# Changing a nanobody against a DUF2116 zinc-ribbon protein

The target is a DUF2116 family Zn-ribbon domain-containing protein from Bacteroidota, or possibly one domain of it. The site combines an exposed strand with neighbouring helices and a loop.

Target sequence: MKCLQCEKETFGRSDKKFCSPECRNEYNNERYRREQKAVIDINKTLKKNRMILKRLNPEGKIVVPSEILLKAGFDLEYFTNIYTTKNGREYRFCYDYGYYYDDEKDSYLLVKKFEEDN

Starting nanobody: QVQLQESGGGLVQPGGSLRLSCAASGFISGIIFLSWVRQAPGEGREWVSFIRVDDGKIYYADSVKGRFTIARDNVKNTLYLLMDSLKSDDTAVYYCAKLVDPGLGNPRTYWGQGTQVTVSS

Numbering is sequential along each chain, and residues belong to the binder unless marked as the target's. All structures are computed, and each change's effect is inferred from a predicted interface rather than measured.

At the start, framework Arg45 and Trp47 pair their backbones with the strand containing target Val63. Phe33, Trp47 and Phe50 gather around target Ile68, while Arg52 and Lys57 form salt bridges to target Glu67. CDR3 lies by target Arg55, Lys71 and Ala72.

## F33E/F50W/L99W

With F33E/F50W/L99W, predicted affinity falls sharply from the starting design, our first incumbent. Phe33 in CDR1 and Phe50 in CDR2 normally cover target Ile68, and Leu99 in CDR3 meets target Lys71 and Ala72. The new design has no reliable pose. An acid near target Glu67 or crowding by two tryptophans could be responsible.

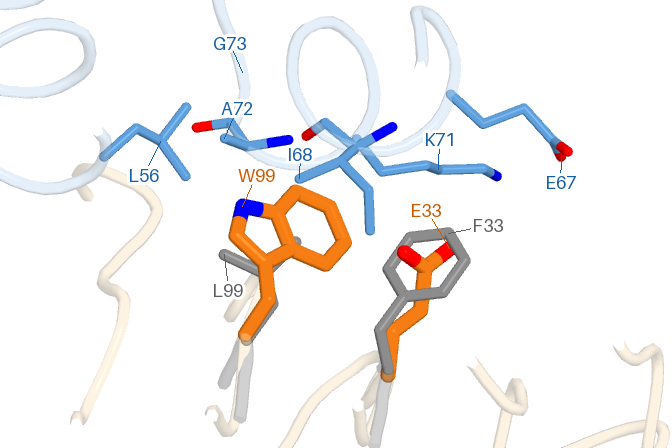
F33E/L99W is laid onto the earlier pose near target Glu67, Ile68 and Lys71, with old side chains gray, new ones orange and target residues blue. Dashes in these pictures mark polar contacts in a single prediction; the text follows the consensus of the predictions, so the two can differ.

## F33N/L99W/N106E

Predicted affinity falls with F33N/L99W/N106E. A small amide replaces the ring against target Ile68, position 99 grows, and Asn106, which only grazes target Arg55, becomes acidic. Lost hydrophobic cover is plausible, but the pose is uncertain and no change is isolated.

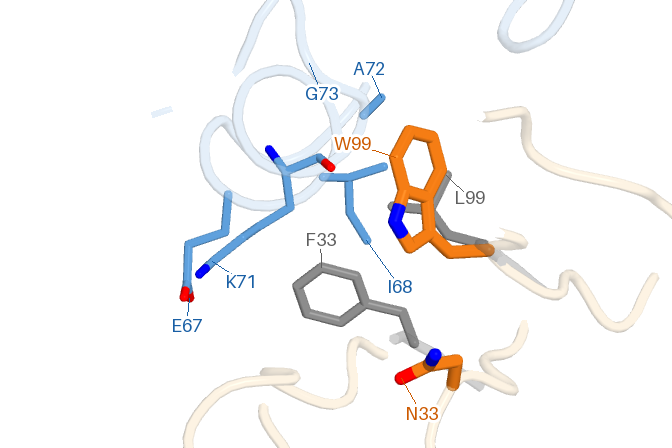
F33N/L99W is laid onto the earlier pose beside target Glu67, Ile68, Lys71 and Ala72.

## R52Y

R52Y alone lowers predicted affinity. Arg52 in CDR2 pairs with target Glu67, and neutral tyrosine cannot supply that salt bridge. No dependable pose emerges, but the result suggests that this charge pair matters.

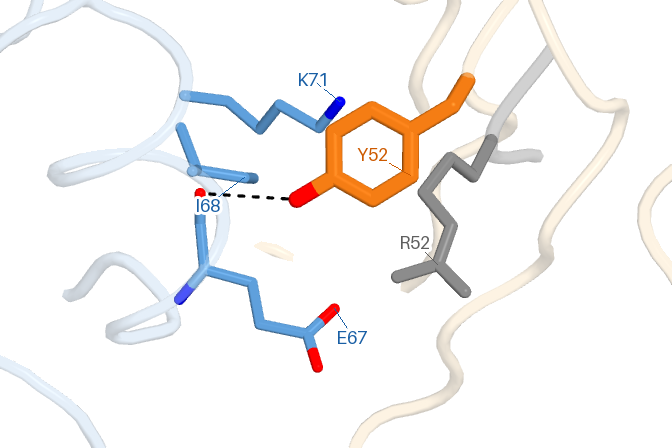
R52Y is shown with target Glu67, Ile68 and Lys71.

## R52P/L99Y/P107S

For R52P/L99Y/P107S, predicted affinity falls. Proline removes the charge facing target Glu67, while two nonpolar residues touching target Ala72 become more polar. Either could hurt, and the new contacts cannot be assigned.

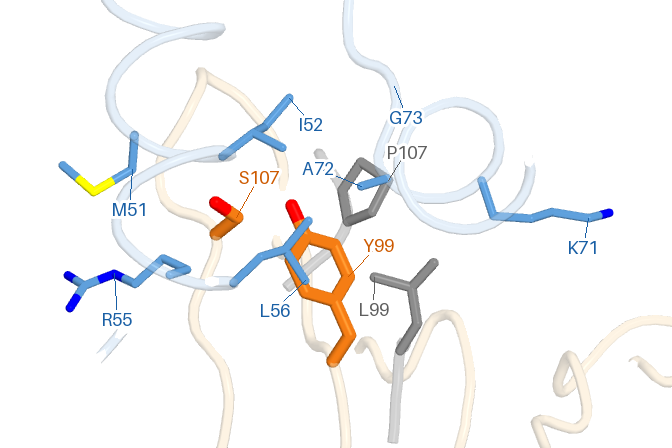
L99Y/P107S appears near target Arg55, Lys71 and Ala72.

## L99F/P107H/R108E

L99F/P107H/R108E leaves predicted affinity about level, so the incumbent stays. Glu108 turns a like-charge encounter with target Arg55 into a salt bridge, and His107 hydrogen-bonds to target Arg55 and Ala72. However, Phe99 gives up target Lys71, and Trp111 loses its bond to the backbone of target Arg55. Gains and losses may cancel.

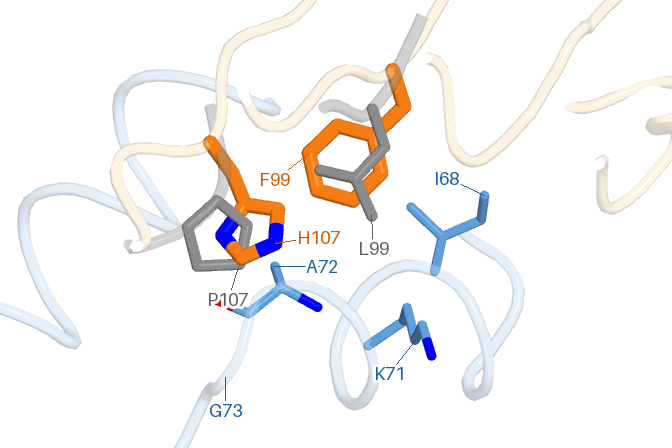
L99F/P107H is shown beside target Ile68, Lys71 and Ala72.

## I32D/F33W/R52Y

I32D/F33W/R52Y brings a large fall in predicted affinity, with no trustworthy pose. Besides repeating the unfavourable R52Y, it enlarges the ring over target Ile68 and puts an acid where Ile32 brushes target Lys71. These CDR1 changes probably add to the cost.

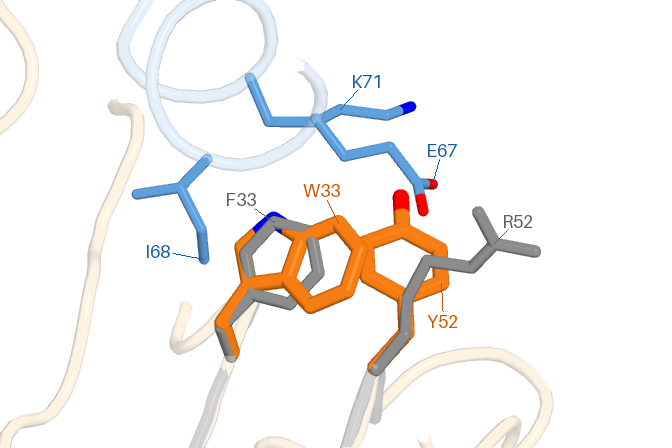
F33W/R52Y is laid onto the earlier pose by target Glu67, Ile68 and Lys71.

## P102L/P107G

Predicted affinity rises with P102L/P107G, which becomes the incumbent. Pro102 has no lasting contact, whereas Leu102 just reaches target Arg55. Position 107 trades contact with target Ala72 for a backbone hydrogen bond to target Arg55. Removing two rigid prolines may let CDR3 settle around that arginine.

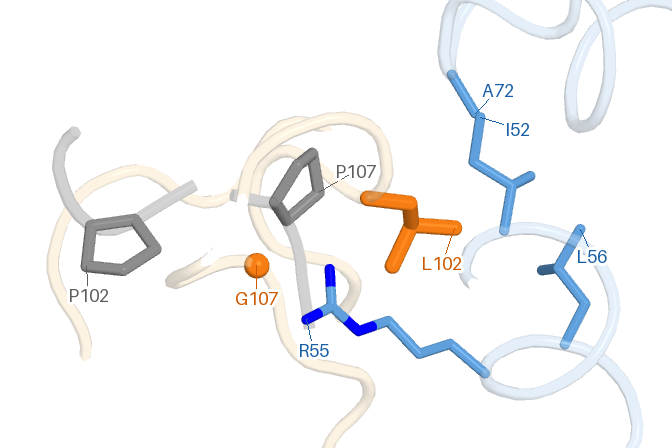
P102L/P107G is shown near target Arg55, Leu56 and Ala72, with the old binder laid onto the new pose.

## F33Y/V53W/T109V

Adding F33Y/V53W/T109V raises predicted affinity, and all three carry forward. Tyr33 keeps a ring against target Ile68 and Lys71 and adds a hydrogen bond to target Glu67. Val109 exchanges threonine's bond to the backbone of target Arg55 for packing against target Arg55 and Leu56. Trp53 makes no consistent contact. Tyr33 and Val109 offer the readiest explanations, though neither is isolated.

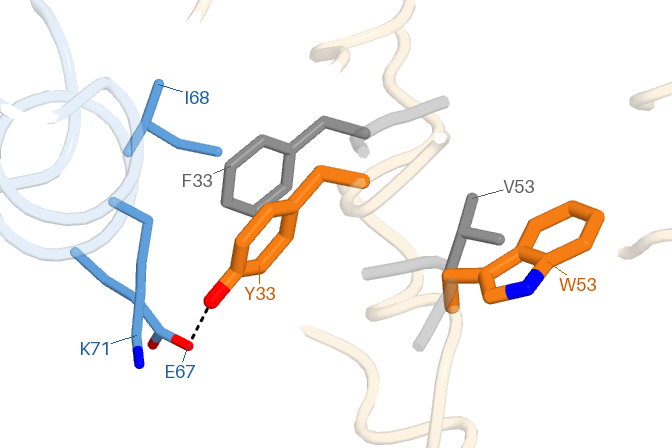
F33Y/V53W appears with target Glu67, Ile68 and Lys71.

## G105L

With G105L, predicted affinity rises, giving a new incumbent. This CDR3 position switches its backbone hydrogen bond from target Lys48 to target Arg55. Leu102 also gains a backbone bond to that arginine and rests against target Leu56. The benefit seems to come from reshaping the loop, since Leu105 itself binds through its backbone.

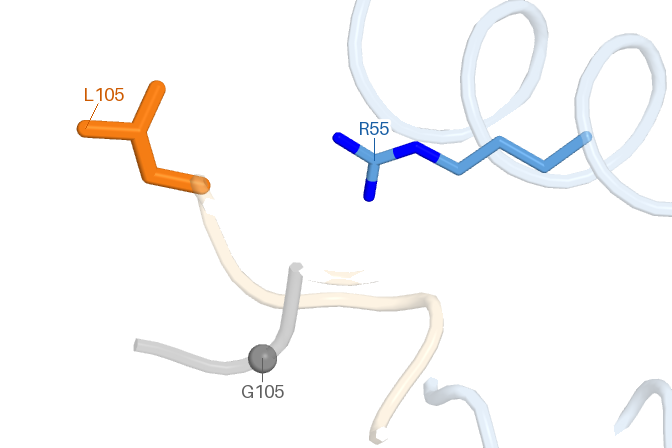
G105L is shown by target Arg55, with the old binder laid onto the new pose.

## Y33H/R52S/G107D

Predicted affinity falls steeply with Y33H/R52S/G107D. Two partners of target Glu67, Tyr33 and Arg52, become shorter, and the glycine bonded to target Arg55 gains an acidic side chain. The binder cannot be placed reliably, so a weakened hold on target Glu67 remains an inference.

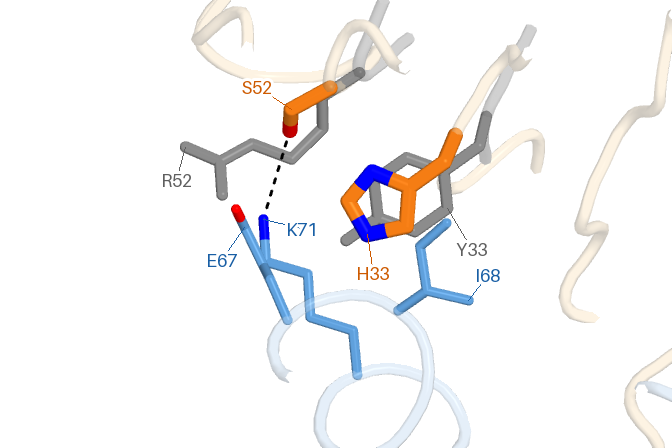
Y33H/R52S is shown beside target Glu67, Ile68 and Lys71.

## L104G

L104G makes little difference to predicted affinity and is not adopted. Glycine keeps leucine's backbone hydrogen bond to target Arg55, suggesting that the side chain here is dispensable.

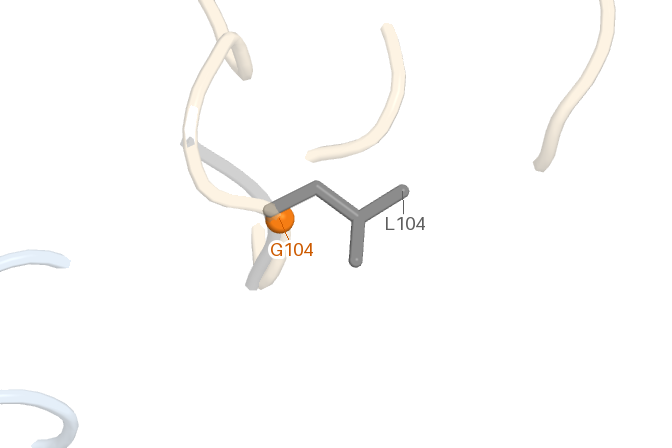
L104G is shown with no target residue close enough to draw.

## F50V/Y59I/L102W

Under F50V/Y59I/L102W, predicted affinity holds roughly steady, and the incumbent remains. Replacing the two CDR2 rings removes their contacts with target Pro65: Val50 only skims target Ile68, and Ile59 meets target Glu67. Trp102, however, spreads from target Arg55 and Leu56 to target Ile68, Lys71 and Ala72. Its broad ring may offset the CDR2 losses.

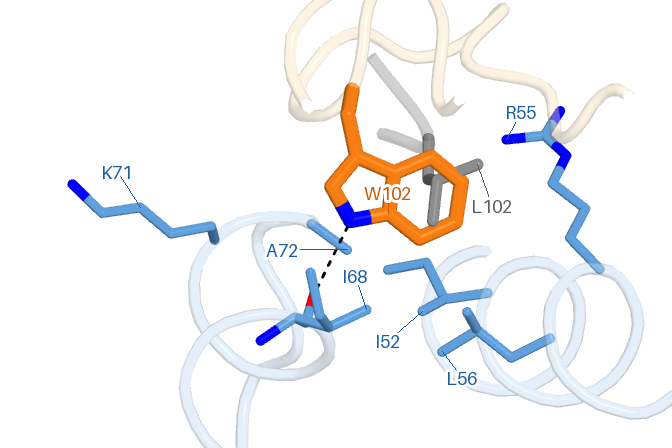
L102W appears among target Arg55, Leu56, Ile68 and Ala72, with the old binder laid onto the new pose.

## Y33K

Y33K by itself causes a large fall in predicted affinity, and no convincing pose forms. Tyrosine both covers target Ile68 and bonds to target Glu67. Lysine could in principle pair with that acid, but it lacks the flat ring and would bring positive charge near target Lys71.

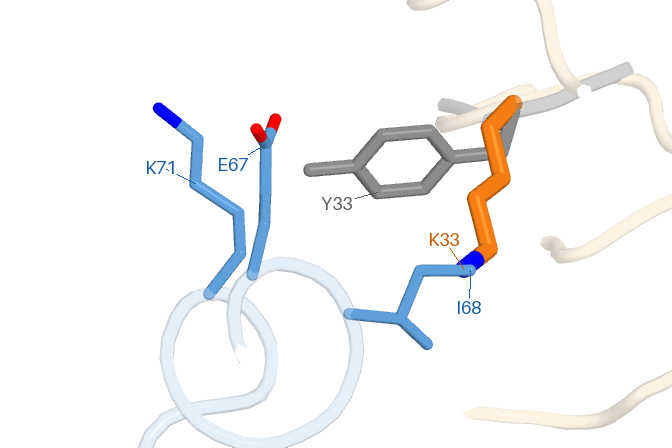
Y33K is laid onto the earlier pose near target Glu67, Ile68 and Lys71.

## Y33F/L102P/L105D

With Y33F/L102P/L105D, predicted affinity falls far below the incumbent's. Phe33 retains the packing but loses the hydrogen bond to target Glu67. Pro102 and Asp105 disengage, and the backbone bonds from positions 102, 104 and 105 to target Arg55 disappear. Both regions may contribute.

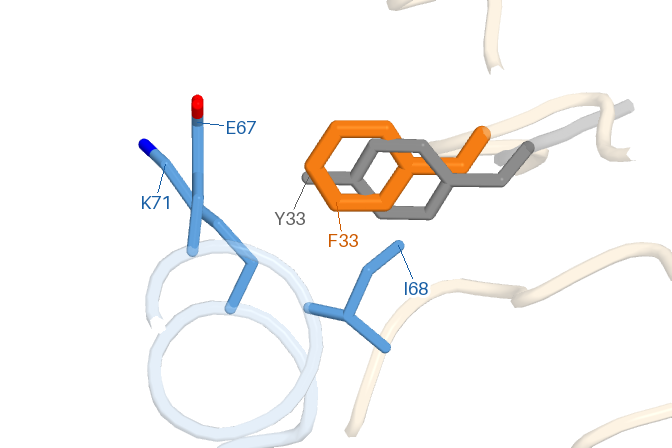
Y33F is shown with target Glu67, Ile68 and Lys71.

## F50K/Y59Q

F50K/Y59Q sends predicted affinity sharply down. Both original rings lie against target Pro65, and Phe50 also covers target Ile68. Charged and polar replacements probably suit this nonpolar patch poorly, although the pose is too uncertain to show how.

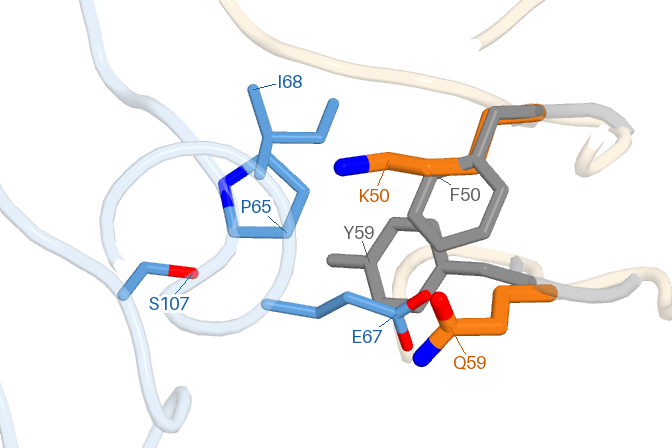
F50K/Y59Q is laid onto the earlier pose beside target Pro65, Glu67 and Ile68.

## R108A

Predicted affinity is essentially unchanged by R108A, so Arg108 stays. Although it starts out beside target Arg55, it has no persistent contact in the incumbent, and neither does alanine.

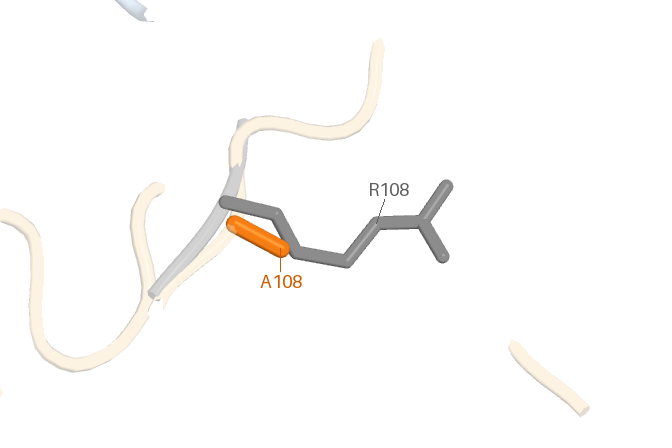
R108A is shown with no target residue near enough to draw.

## F50A/L105Y

After F50A/L105Y, predicted affinity falls markedly and the pose shifts. Ala50 keeps only a glancing contact with target Ile68, while the backbone of Tyr105 bonds to target Lys48 instead of target Arg55. Lys57 loses its salt bridge to target Glu67, and Leu102 its bond to target Arg55. Either change could drive the shift.

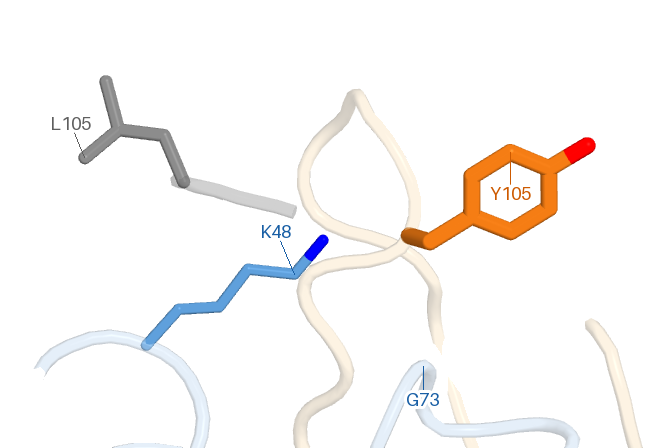
L105Y appears near target Lys48 and Gly73, with the old binder laid onto the new pose.

## V100T/L104G/L105P

V100T/L104G/L105P raises predicted affinity and becomes the incumbent. Thr100, like valine, has no stable contact, and Gly104 and Pro105 keep the backbone bonds to target Arg55. The contacts do not explain the gain, though glycine and proline might favour the loop's turn.

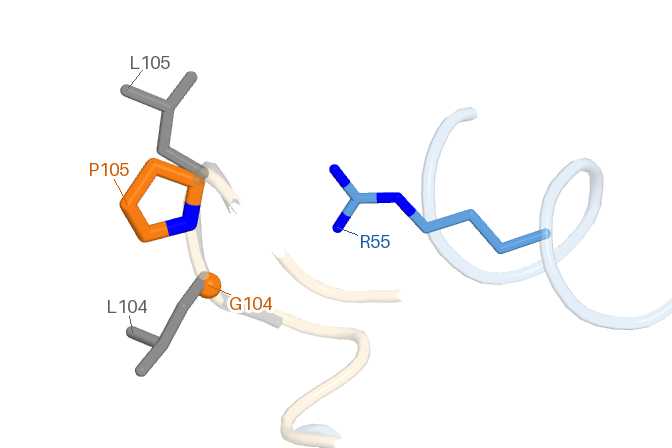
L104G/L105P is shown beside target Arg55.

## The resulting design and what the target wants

This last design is the best overall, with predicted affinity far above the start. It carries F33Y/V53W/V100T/P102L/L104G/G105P/P107G/T109V.

Final sequence: QVQLQESGGGLVQPGGSLRLSCAASGFISGIIYLSWVRQAPGEGREWVSFIRWDDGKIYYADSVKGRFTIARDNVKNTLYLLMDSLKSDDTAVYYCAKLTDLGGPNGRVYWGQGTQVTVSS

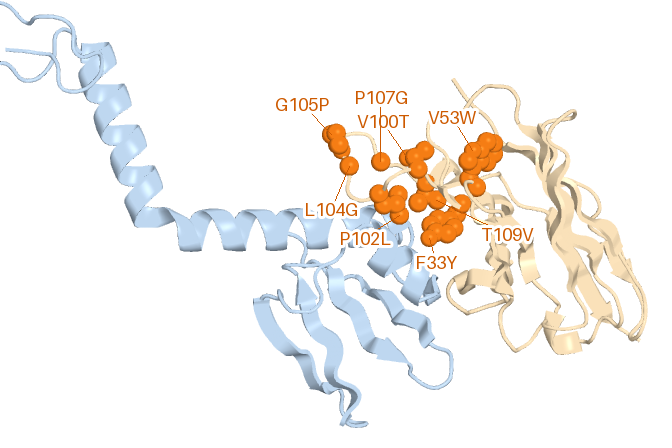
The final complex shows the target in pale blue and the binder in pale orange, with side chains that differ from the start as orange spheres.

The predictions favour hydrophobic cover over target Pro65 and Ile68, bordered by partners for target Glu67. That means tyrosine at 33, a substantial nonpolar residue at 50 supported by Tyr59, and positive charge at 52. Lys57 and the strand-pairing Arg45 and Trp47 also carry the interface, though they are never varied.

In CDR3, the predictions favour a loop that offers its backbone to target Arg55, here through Leu102, Gly104, Pro105 and Gly107, with nonpolar side chains at 102 and 109 against target Leu56. Position 108 appears tolerant.

The clearest things to avoid are lysine at 33 and tyrosine at 52, each tested alone. Combined changes also argue, less directly, against other charged or small polar residues at 33, lysine or alanine at 50, and loop changes that pull CDR3 away from target Arg55.